Mutations in a nanobody modelled against NADPH-dependent 7-cyano-7-deazaguanine reductase

The target was a bacterial NADPH-dependent 7-cyano-7-deazaguanine reductase: MSNKSAYEDLQKHVRSLKTPEIEVWKNQYPDKPYSVSIEIPEFTCICPKTGLPDFAFIKIEYAPDKCCIELKSFKMYTIFYRNIGIFNEHVINKILEDFVAACKPRWAKISGEFNPRGGIKTVVCREYKRK

The starting binder was this nanobody, numbered sequentially along its chain: QVQLQESGGGLVQAGGSLRLSCAASEHTDSFLGIGWFRQAPGKEREFVAAINTAVDRTYYADSVKGRFTISRDNAKRTQYLQMSSLKPEDTAVYYCAAVRETLSPSRPEKWDYWGQGTQVTVSS

Folding the sequences together gives this model.
């Protein structure tokens, strides 16, 4: 007997999920080290198991290289997930991968602090650093 | 004044291949984005492919992904669209485009510079 089919099928395409475009603009200070912090205090996605919303505080920090993230497009990108069934771990990884692909920062860090469910609170963190 | 000139369009049978070129008056690195759009008769201009030249990331419309490849040669001031496995639905005028400061690949209204277009016709 296998319990894998519904949840694995829903999630096996997460990395190829079509999302709104994250727009960028040219960083005029590529020679200066600085960082940018973006907070998304009311992030929402759908739990694939229950169909109910998951809520999170998401923070992204990055050090721009050649490109900076255009914030209005990134806002729309994050709002897209309000109707997407995706596990907490997957959505945090997906966001960082899409963010890094858009601007290739010197480094980036993401954390997602999800509201408790059934007495369990999940915090998902990931870092990207160029070699 | 920025100038873009397409070449390489023509008539090709379904399943065939065609390579479009776009010569620019400036090196491609002077633009944040370079790309291709197309417009079939009676339809709106649609995104085909783009490059973010700062990070060398490519973008493709779903309808052409796996069949078309965008590339560039900065020294020759040229971008290319290699089209393969062509279908009658690919018939359109193809435009090359460029943008300097902000890249929104699929939104034609966000692109600053345009070529005159080259006709591609795919026959059955």
């Amino acid at each position: 007997m296998s319990n894998k089919s519904a949840y694995e099928d829903l999630q096996k395409h997460v990395r190829s999920l079509k999302t709104p475009e994250i727009e960028v603009w040219k960083n005029q200070y590529p020679d200066k080290p600085y960082s940018v912090s973006i907070e998304i205090p009311e992030f929402t996605c759908i739990c694939p198991k229950t169909g109910l919303p998951d809520f999170a505080f998401i923070k992204i920090e990055y050090a721009p290289d050649k490109c900076c993230i255009e914030l209005k497009s990134f806002k729309m990108y994050t709002i897209f997930y309000r109707n997407i069934g995706i596990f907490n771990e997957h959505v945090i990884n997906k966001i960082l991968e899409d963010f890094v692909a858009a601007c290739k920062p010197r480094w980036a860090k993401i954390s997602g602090e999800f509201n408790p469910r059934g007495g369990i609170k999940t915090v998902v963190c990931r870092e990207y650093k160029r070699k | 004044q920025v100038q873009l000139q397409e070449s390489g369009g023509g008539l090709v049978q379904a399943g065939g291949s065609l390579r479009l070129s776009c010569a620019a008056s400036e090196h491609t690195d002077s633009f944040l984005g370079i790309g291709w759009f197309r417009q079939a008769p009676g339809k709106e201009r649609e995104f085909v492919a783009a490059i973010n030249t700062a990070v060398d990331r490519t973008y493709y419309a779903d309808s052409v992904k796996g069949r078309f490849t965008i590339s560039r040669d900065n020294a020759k001031r040229t971008q290319y669209l290699q089209m393969s496995s062509l279908k009658p639905e690919d018939t359109a005028v193809y435009y090359c485009a460029a943008v300097r400061e902000t890249l929104s690949p699929s939104r034609p209204e966000k692109w600053d510079y345009w070529g005159q277009g080259t006709q591609v016709t795919v026959s059955s």

All structures and effects on binding described here were predicted by computation, and none was measured.

The first step changed the binder's leucine 103 to isoleucine in CDR3, where the main chain was hydrogen-bonded to that of target Val24. Once this mutation was introduced, the predicted interaction weakened. The bond survived, but binder Arg57 traded its hydrogen bond to target Ala101 for a salt bridge with target Glu21, and binder Ser106 lost a bond to that glutamate. Branching nearer the backbone may have suited the loop less well.

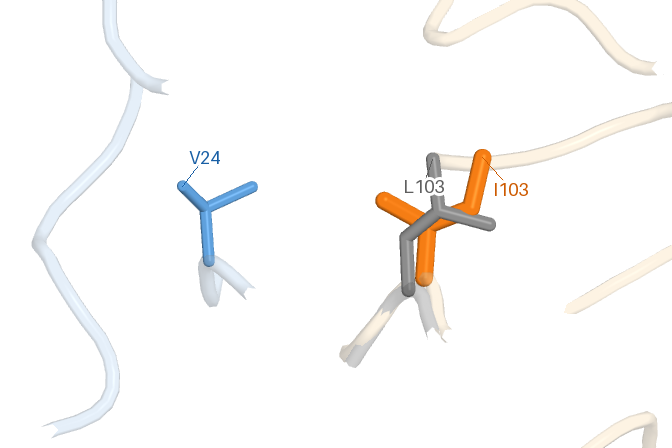
Leucine 103 to isoleucine is shown beside target Val24, with the old side chain gray, the new one orange and the target blue. The close-ups each come from a single predicted structure, whose polar contacts are dashed; the discussion ignores those that don't recur across predictions.

The next step combined serine 104 to leucine with serine 106 to glycine. These CDR3 serines had formed hydrogen bonds with target Glu23 and Glu21, respectively. Following the mutations, predicted binding was about the same, and the starting design remained the incumbent. Leu104 lay against both glutamates, Gly106 made no lasting contact, and binder Arg107 lost its salt bridge to target Glu23. New links, including binder Arg57 to target Glu21 and binder Thr102 to target Glu23, may have compensated.

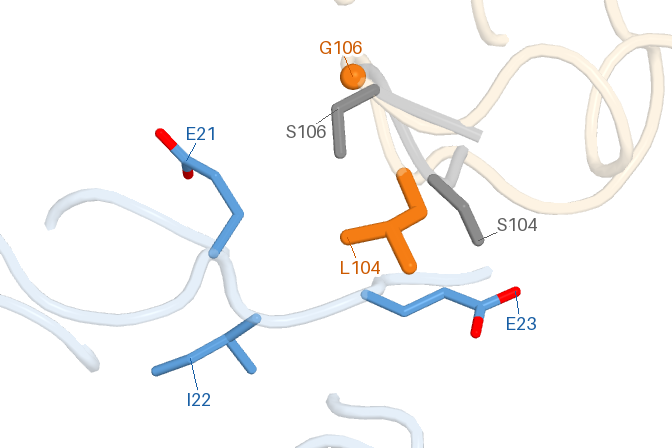
Serine 104 to leucine and serine 106 to glycine are shown with target Glu21, Ile22 and Glu23.

Asparagine 52 to glutamate, in CDR2, was then paired with proline 105 to glutamate, in CDR3. The asparagine had grazed target Val24, Cys67 and Ala102, and the proline had rested against target Glu21. The binder bearing both was predicted to engage the target far less tightly than the incumbent. It could not be placed reliably, so repulsion from the target's Glu21 and Glu23 was only a possible explanation.

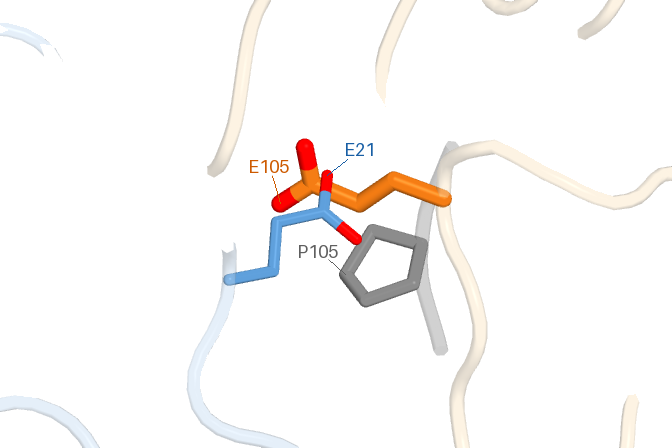
Proline 105 to glutamate is laid onto the earlier design's pose beside target Glu21.

Arginine 57 to tyrosine altered a CDR2 residue that lay against target Ala101 and hydrogen-bonded to its backbone. Once tyrosine was introduced, the modelled interaction weakened. The ring touched target Lys104 instead, and the bond was gone. Arginine's long, flexible side chain probably delivered a donor to this helical backbone more easily.

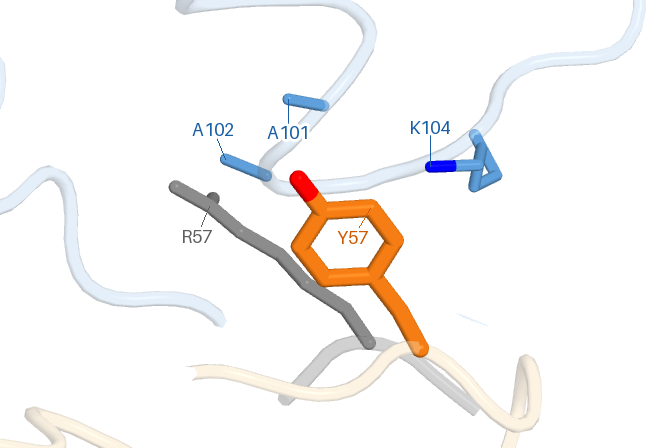
Arginine 57 to tyrosine is shown with target Ala101, Ala102 and Lys104.

Serine 106 to threonine added a methyl group to a residue hydrogen-bonded to target Glu21. Following this mutation, computed binding was essentially unaltered, and the incumbent stayed. Thr106 had no stable partner, while binder Arg57 left its bond with target Ala101 to pair with Glu21, which binder Tyr59 also touched. These exchanges may have balanced, suggesting that the similar shift in the first step did not by itself explain that loss.

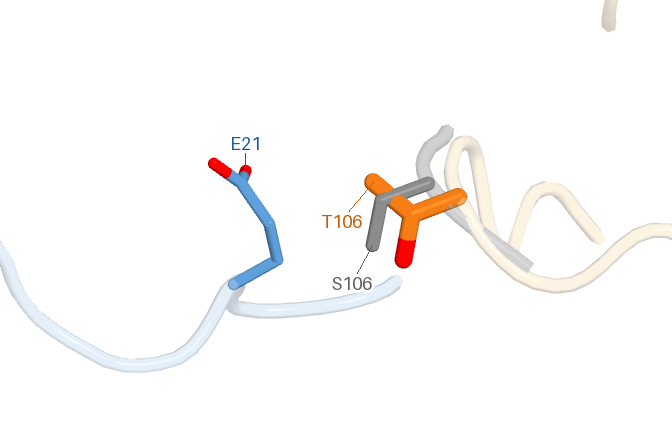
Serine 106 to threonine is shown beside target Glu21.

Threonine 102 to leucine replaced a CDR3 residue that only brushed target Glu23, Val24 and Trp25. The binder bearing leucine was predicted to engage the target more tightly, and it became the incumbent. Leu102 settled against target Glu70, so its longer, nonpolar side chain probably covered surface that threonine could not reach.

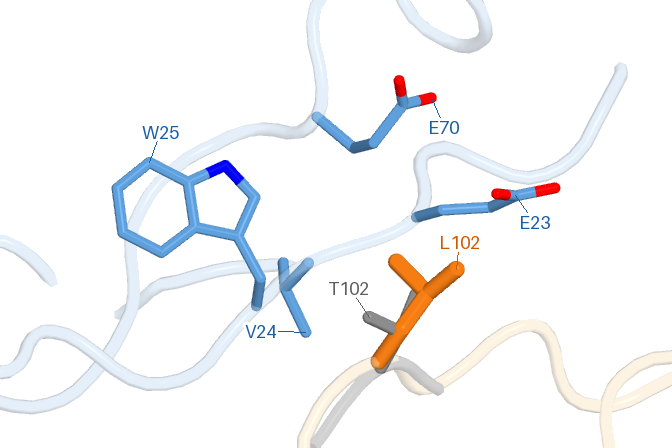
Threonine 102 to leucine is shown with target Glu23, Val24, Trp25 and Glu70.

On this background, leucine 103 to tyrosine was combined with proline 105 to glycine. The leucine had shared a backbone bond with target Val24, and the proline had leaned on target Glu21. Once both were introduced, the predicted interaction weakened greatly. Tyr103 kept the bond and binder Ala54 gained contact with target Cys67, but Gly105 scarcely reached Glu21. A looser loop or an ill-fitting ring could have been responsible.

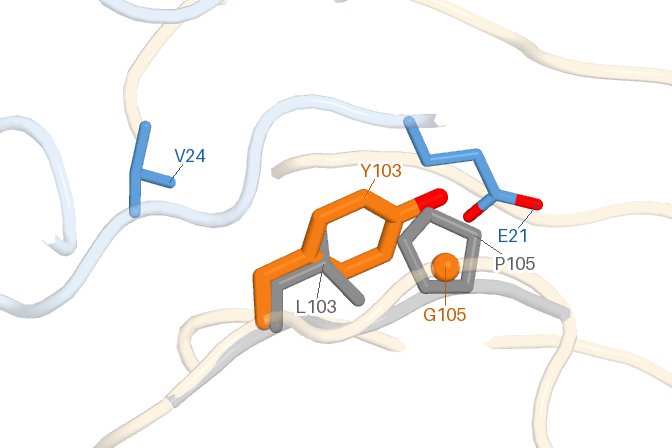
Leucine 103 to tyrosine and proline 105 to glycine are shown with target Glu21 and Val24.

Leucine 102 to valine shortened the side chain that met target Glu70. Following this mutation, predicted binding was reduced. Val102 lay against target Trp25 instead, and binder Lys110 gained a salt bridge with target Glu23. Nonpolar character alone was apparently insufficient without leucine's reach.

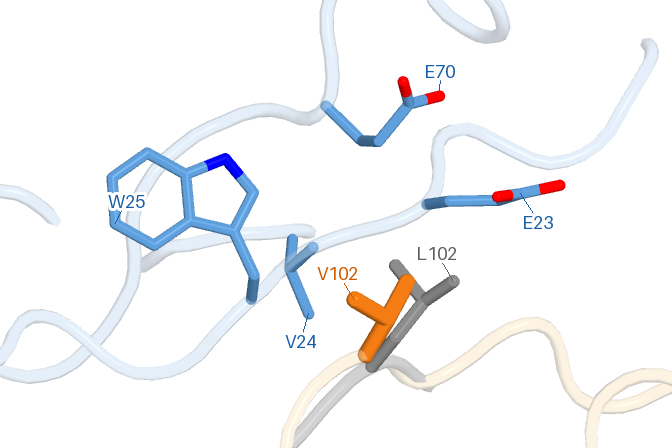
Leucine 102 to valine is shown with target Glu23, Val24, Trp25 and Glu70.

Valine 55 to asparagine put an amide where CDR2 touched target Lys104. The binder bearing it was predicted to hold the target less tightly than the incumbent did. Asn55 still met the lysine, but binder Glu101 lost a hydrogen bond to target Gln28. The site likely preferred a hydrocarbon, since an amide is costly to remove from water without a bonding partner.

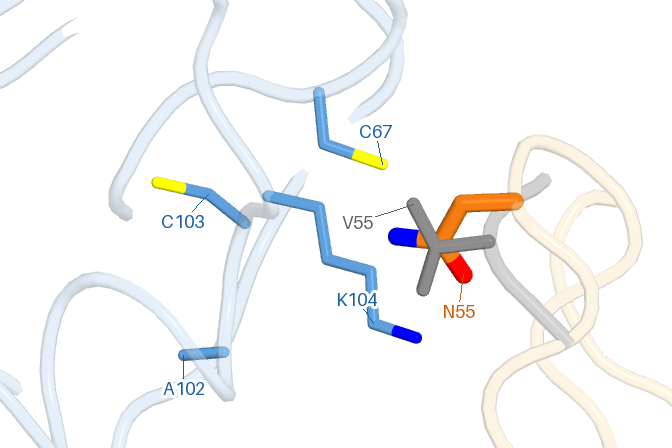
Valine 55 to asparagine is shown with target Cys67, Ala102, Cys103 and Lys104.

Valine 55 to isoleucine added one carbon at the same contact with target Lys104. Once it was introduced, the modelled interaction strengthened, and Ile55 joined Leu102 in the incumbent. The new side chain touched target Cys103 as well as Lys104, probably filling the space more completely while staying nonpolar.

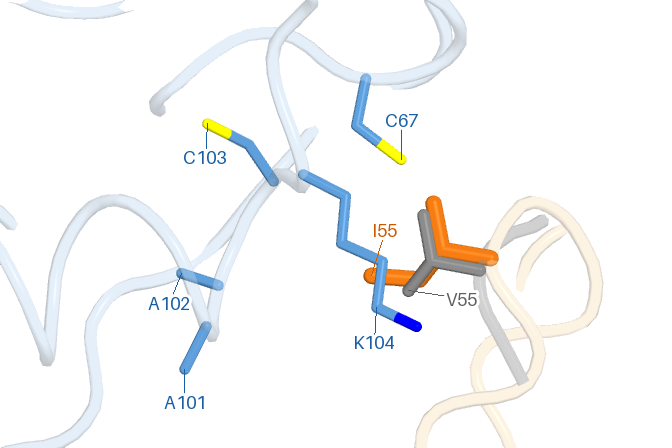
Valine 55 to isoleucine is shown with target Cys67 and Ala101 through Lys104.

Alanine 54 to glutamine changed the neighbouring CDR2 residue, which touched target Lys66 and bonded to it through the binder's backbone. Following this mutation, predicted binding was little changed, and alanine was retained. Gln54 kept the contact without the hydrogen bond, so the larger side chain seemed to offer no net benefit.

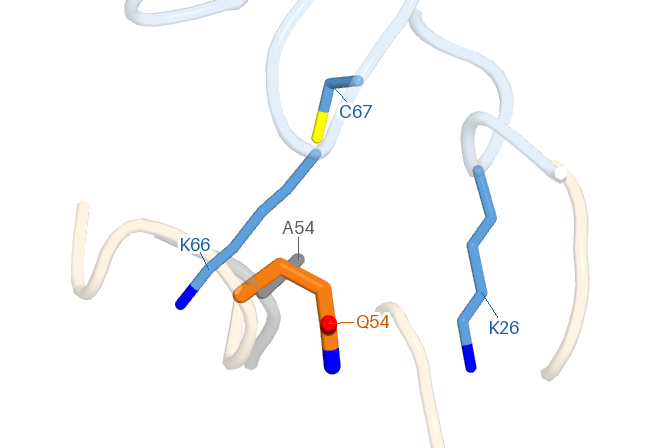
Alanine 54 to glutamine is shown with target Lys26, Lys66 and Cys67.

Glutamate 101 to tryptophan replaced a CDR3 residue that shared a main-chain hydrogen bond with target Lys26 and also bonded to target Gln28. The binder bearing tryptophan was predicted to engage the target far less tightly than the incumbent. No dependable arrangement of the complex emerged, so contacts could not explain the loss, though the ring may have been too bulky.

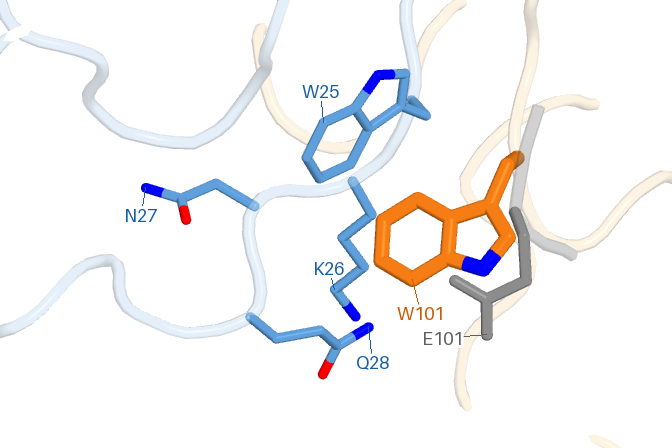
Glutamate 101 to tryptophan is laid onto the earlier design's pose beside target Trp25 through Gln28.

Arginine 57 to valine was next combined with leucine 102 to phenylalanine. The old residues had met target Ala101 and Glu70, respectively. Once the pair was introduced, the computed interaction weakened. Val57 touched target Lys104 and made no bond to Ala101, while Phe102 lay against target Trp25. Both shifts echoed earlier unfavorable single mutations, so either could have contributed.

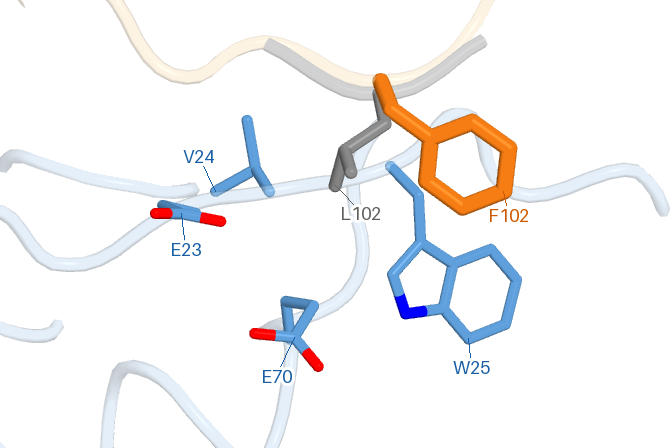
Leucine 102 to phenylalanine is shown with target Glu23, Val24, Trp25 and Glu70.

Leucine 32 to phenylalanine, in CDR1, came with isoleucine 55 to aspartate. The leucine had touched target Trp25, and the isoleucine target Cys103 and Lys104. Following these mutations, predicted binding was sharply reduced. Phe32 spread across target Val24, Trp25, Lys26 and Cys67, but Asp55 only skimmed target Lys66 and Cys67, and binder Arg57 rearranged its contacts. Losing the nonpolar side chain at 55 was a plausible cause, although the ring's effect was not tested separately.

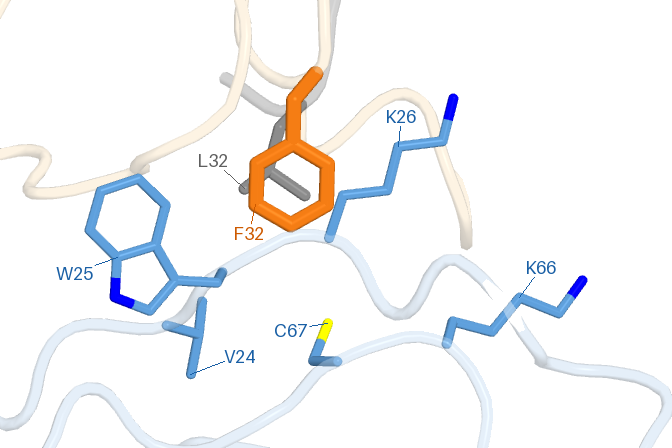
Leucine 32 to phenylalanine is shown with target Val24, Trp25, Lys26, Lys66 and Cys67.

Arginine 57 to tyrosine then returned alongside leucine 103 to valine. The old residues had bonded to the backbones of target Ala101 and Val24, respectively. The binder bearing both mutations was predicted to engage the target much less tightly than the incumbent. Tyr57 touched Ala101 without bonding to it, whereas Val103 kept its bond. The missing arginine and a β-branched residue at 103 may both have carried a cost.

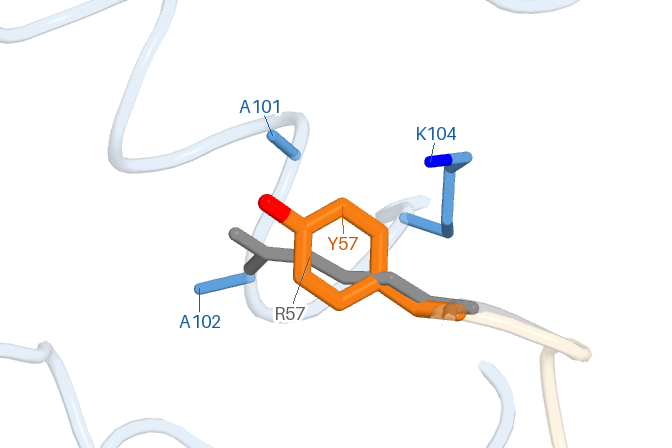
Arginine 57 to tyrosine is shown beside target Ala101, Ala102 and Lys104.

Glutamate 101 to glutamine was paired with proline 105 to valine. The glutamate had bonded to target Lys26 and Gln28, and the proline had rested on target Glu21. Once these mutations were introduced, the predicted interaction strengthened, and the variant became the incumbent. Gln101 preserved both bonds, Val105 kept the Glu21 contact and added a backbone hydrogen bond to it, and binder Leu32 gained contact with target Lys26. Valine has the backbone NH that proline lacks, and glutamine removed a negative charge from a loop facing several target glutamates. Either change, or both, could have produced the gain.

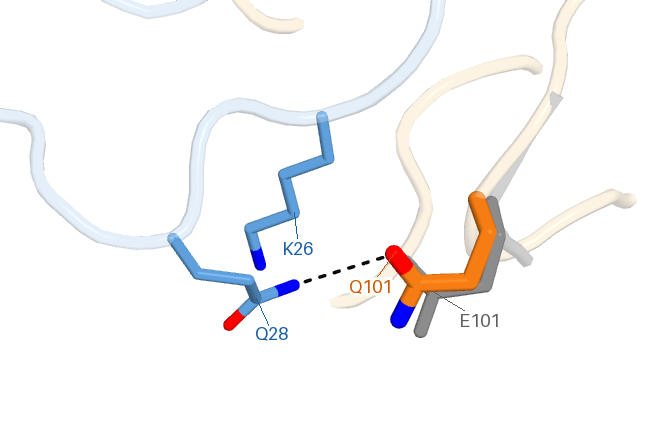
Glutamate 101 to glutamine is shown with target Lys26 and Gln28.

The best design overall carried Ile55, Gln101, Leu102 and Val105, and was predicted to bind far better than the starting nanobody, with a confidently modelled interface. Its sequence was: QVQLQESGGGLVQAGGSLRLSCAASEHTDSFLGIGWFRQAPGKEREFVAAINTAIDRTYYADSVKGRFTISRDNAKRTQYLQMSSLKPEDTAVYYCAAVRQLLSVSRPEKWDYWGQGTQVTVSS

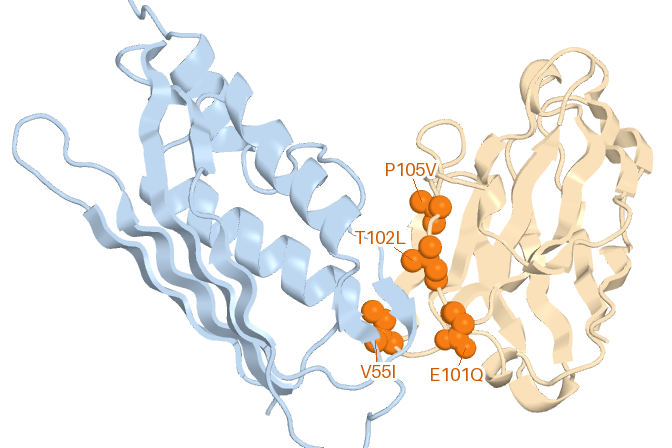
The whole final complex is shown with the target pale blue, the binder pale orange and the side chains that differ from the start as orange spheres.

The predictions favored a CDR3 whose backbone, at binder positions 101 and 103, paired with the target strand at Lys26 and Val24. The preferred side chains were a slender polar one at 101 that could reach target Gln28, leucine at 102 against target Glu70, and leucine at 103. Binder Ser104, Val105, Ser106 and Arg107 supplied hydrogen bonds and a salt bridge to target Glu21 and Glu23, although the serines could be replaced at little predicted cost. In CDR2, the models favored nonpolar isoleucine at 55 against target Cys103 and Lys104, and arginine at 57 for the backbone of target Ala101. Binder Leu32 against target Trp25 and Lys26, binder Ala54 against target Lys66, and a salt bridge from framework Asp62 to target Lys18 completed the interface.

The predictions argued against a polar residue at binder position 55, loss of arginine at 57, tryptophan at 101, a shorter side chain at 102 and β-branching at 103. Glutamate at 52, glutamate or glycine at 105, and aromatic rings at 32, 102 or 103 appeared only in unfavorable pairs, so the case against each was less certain.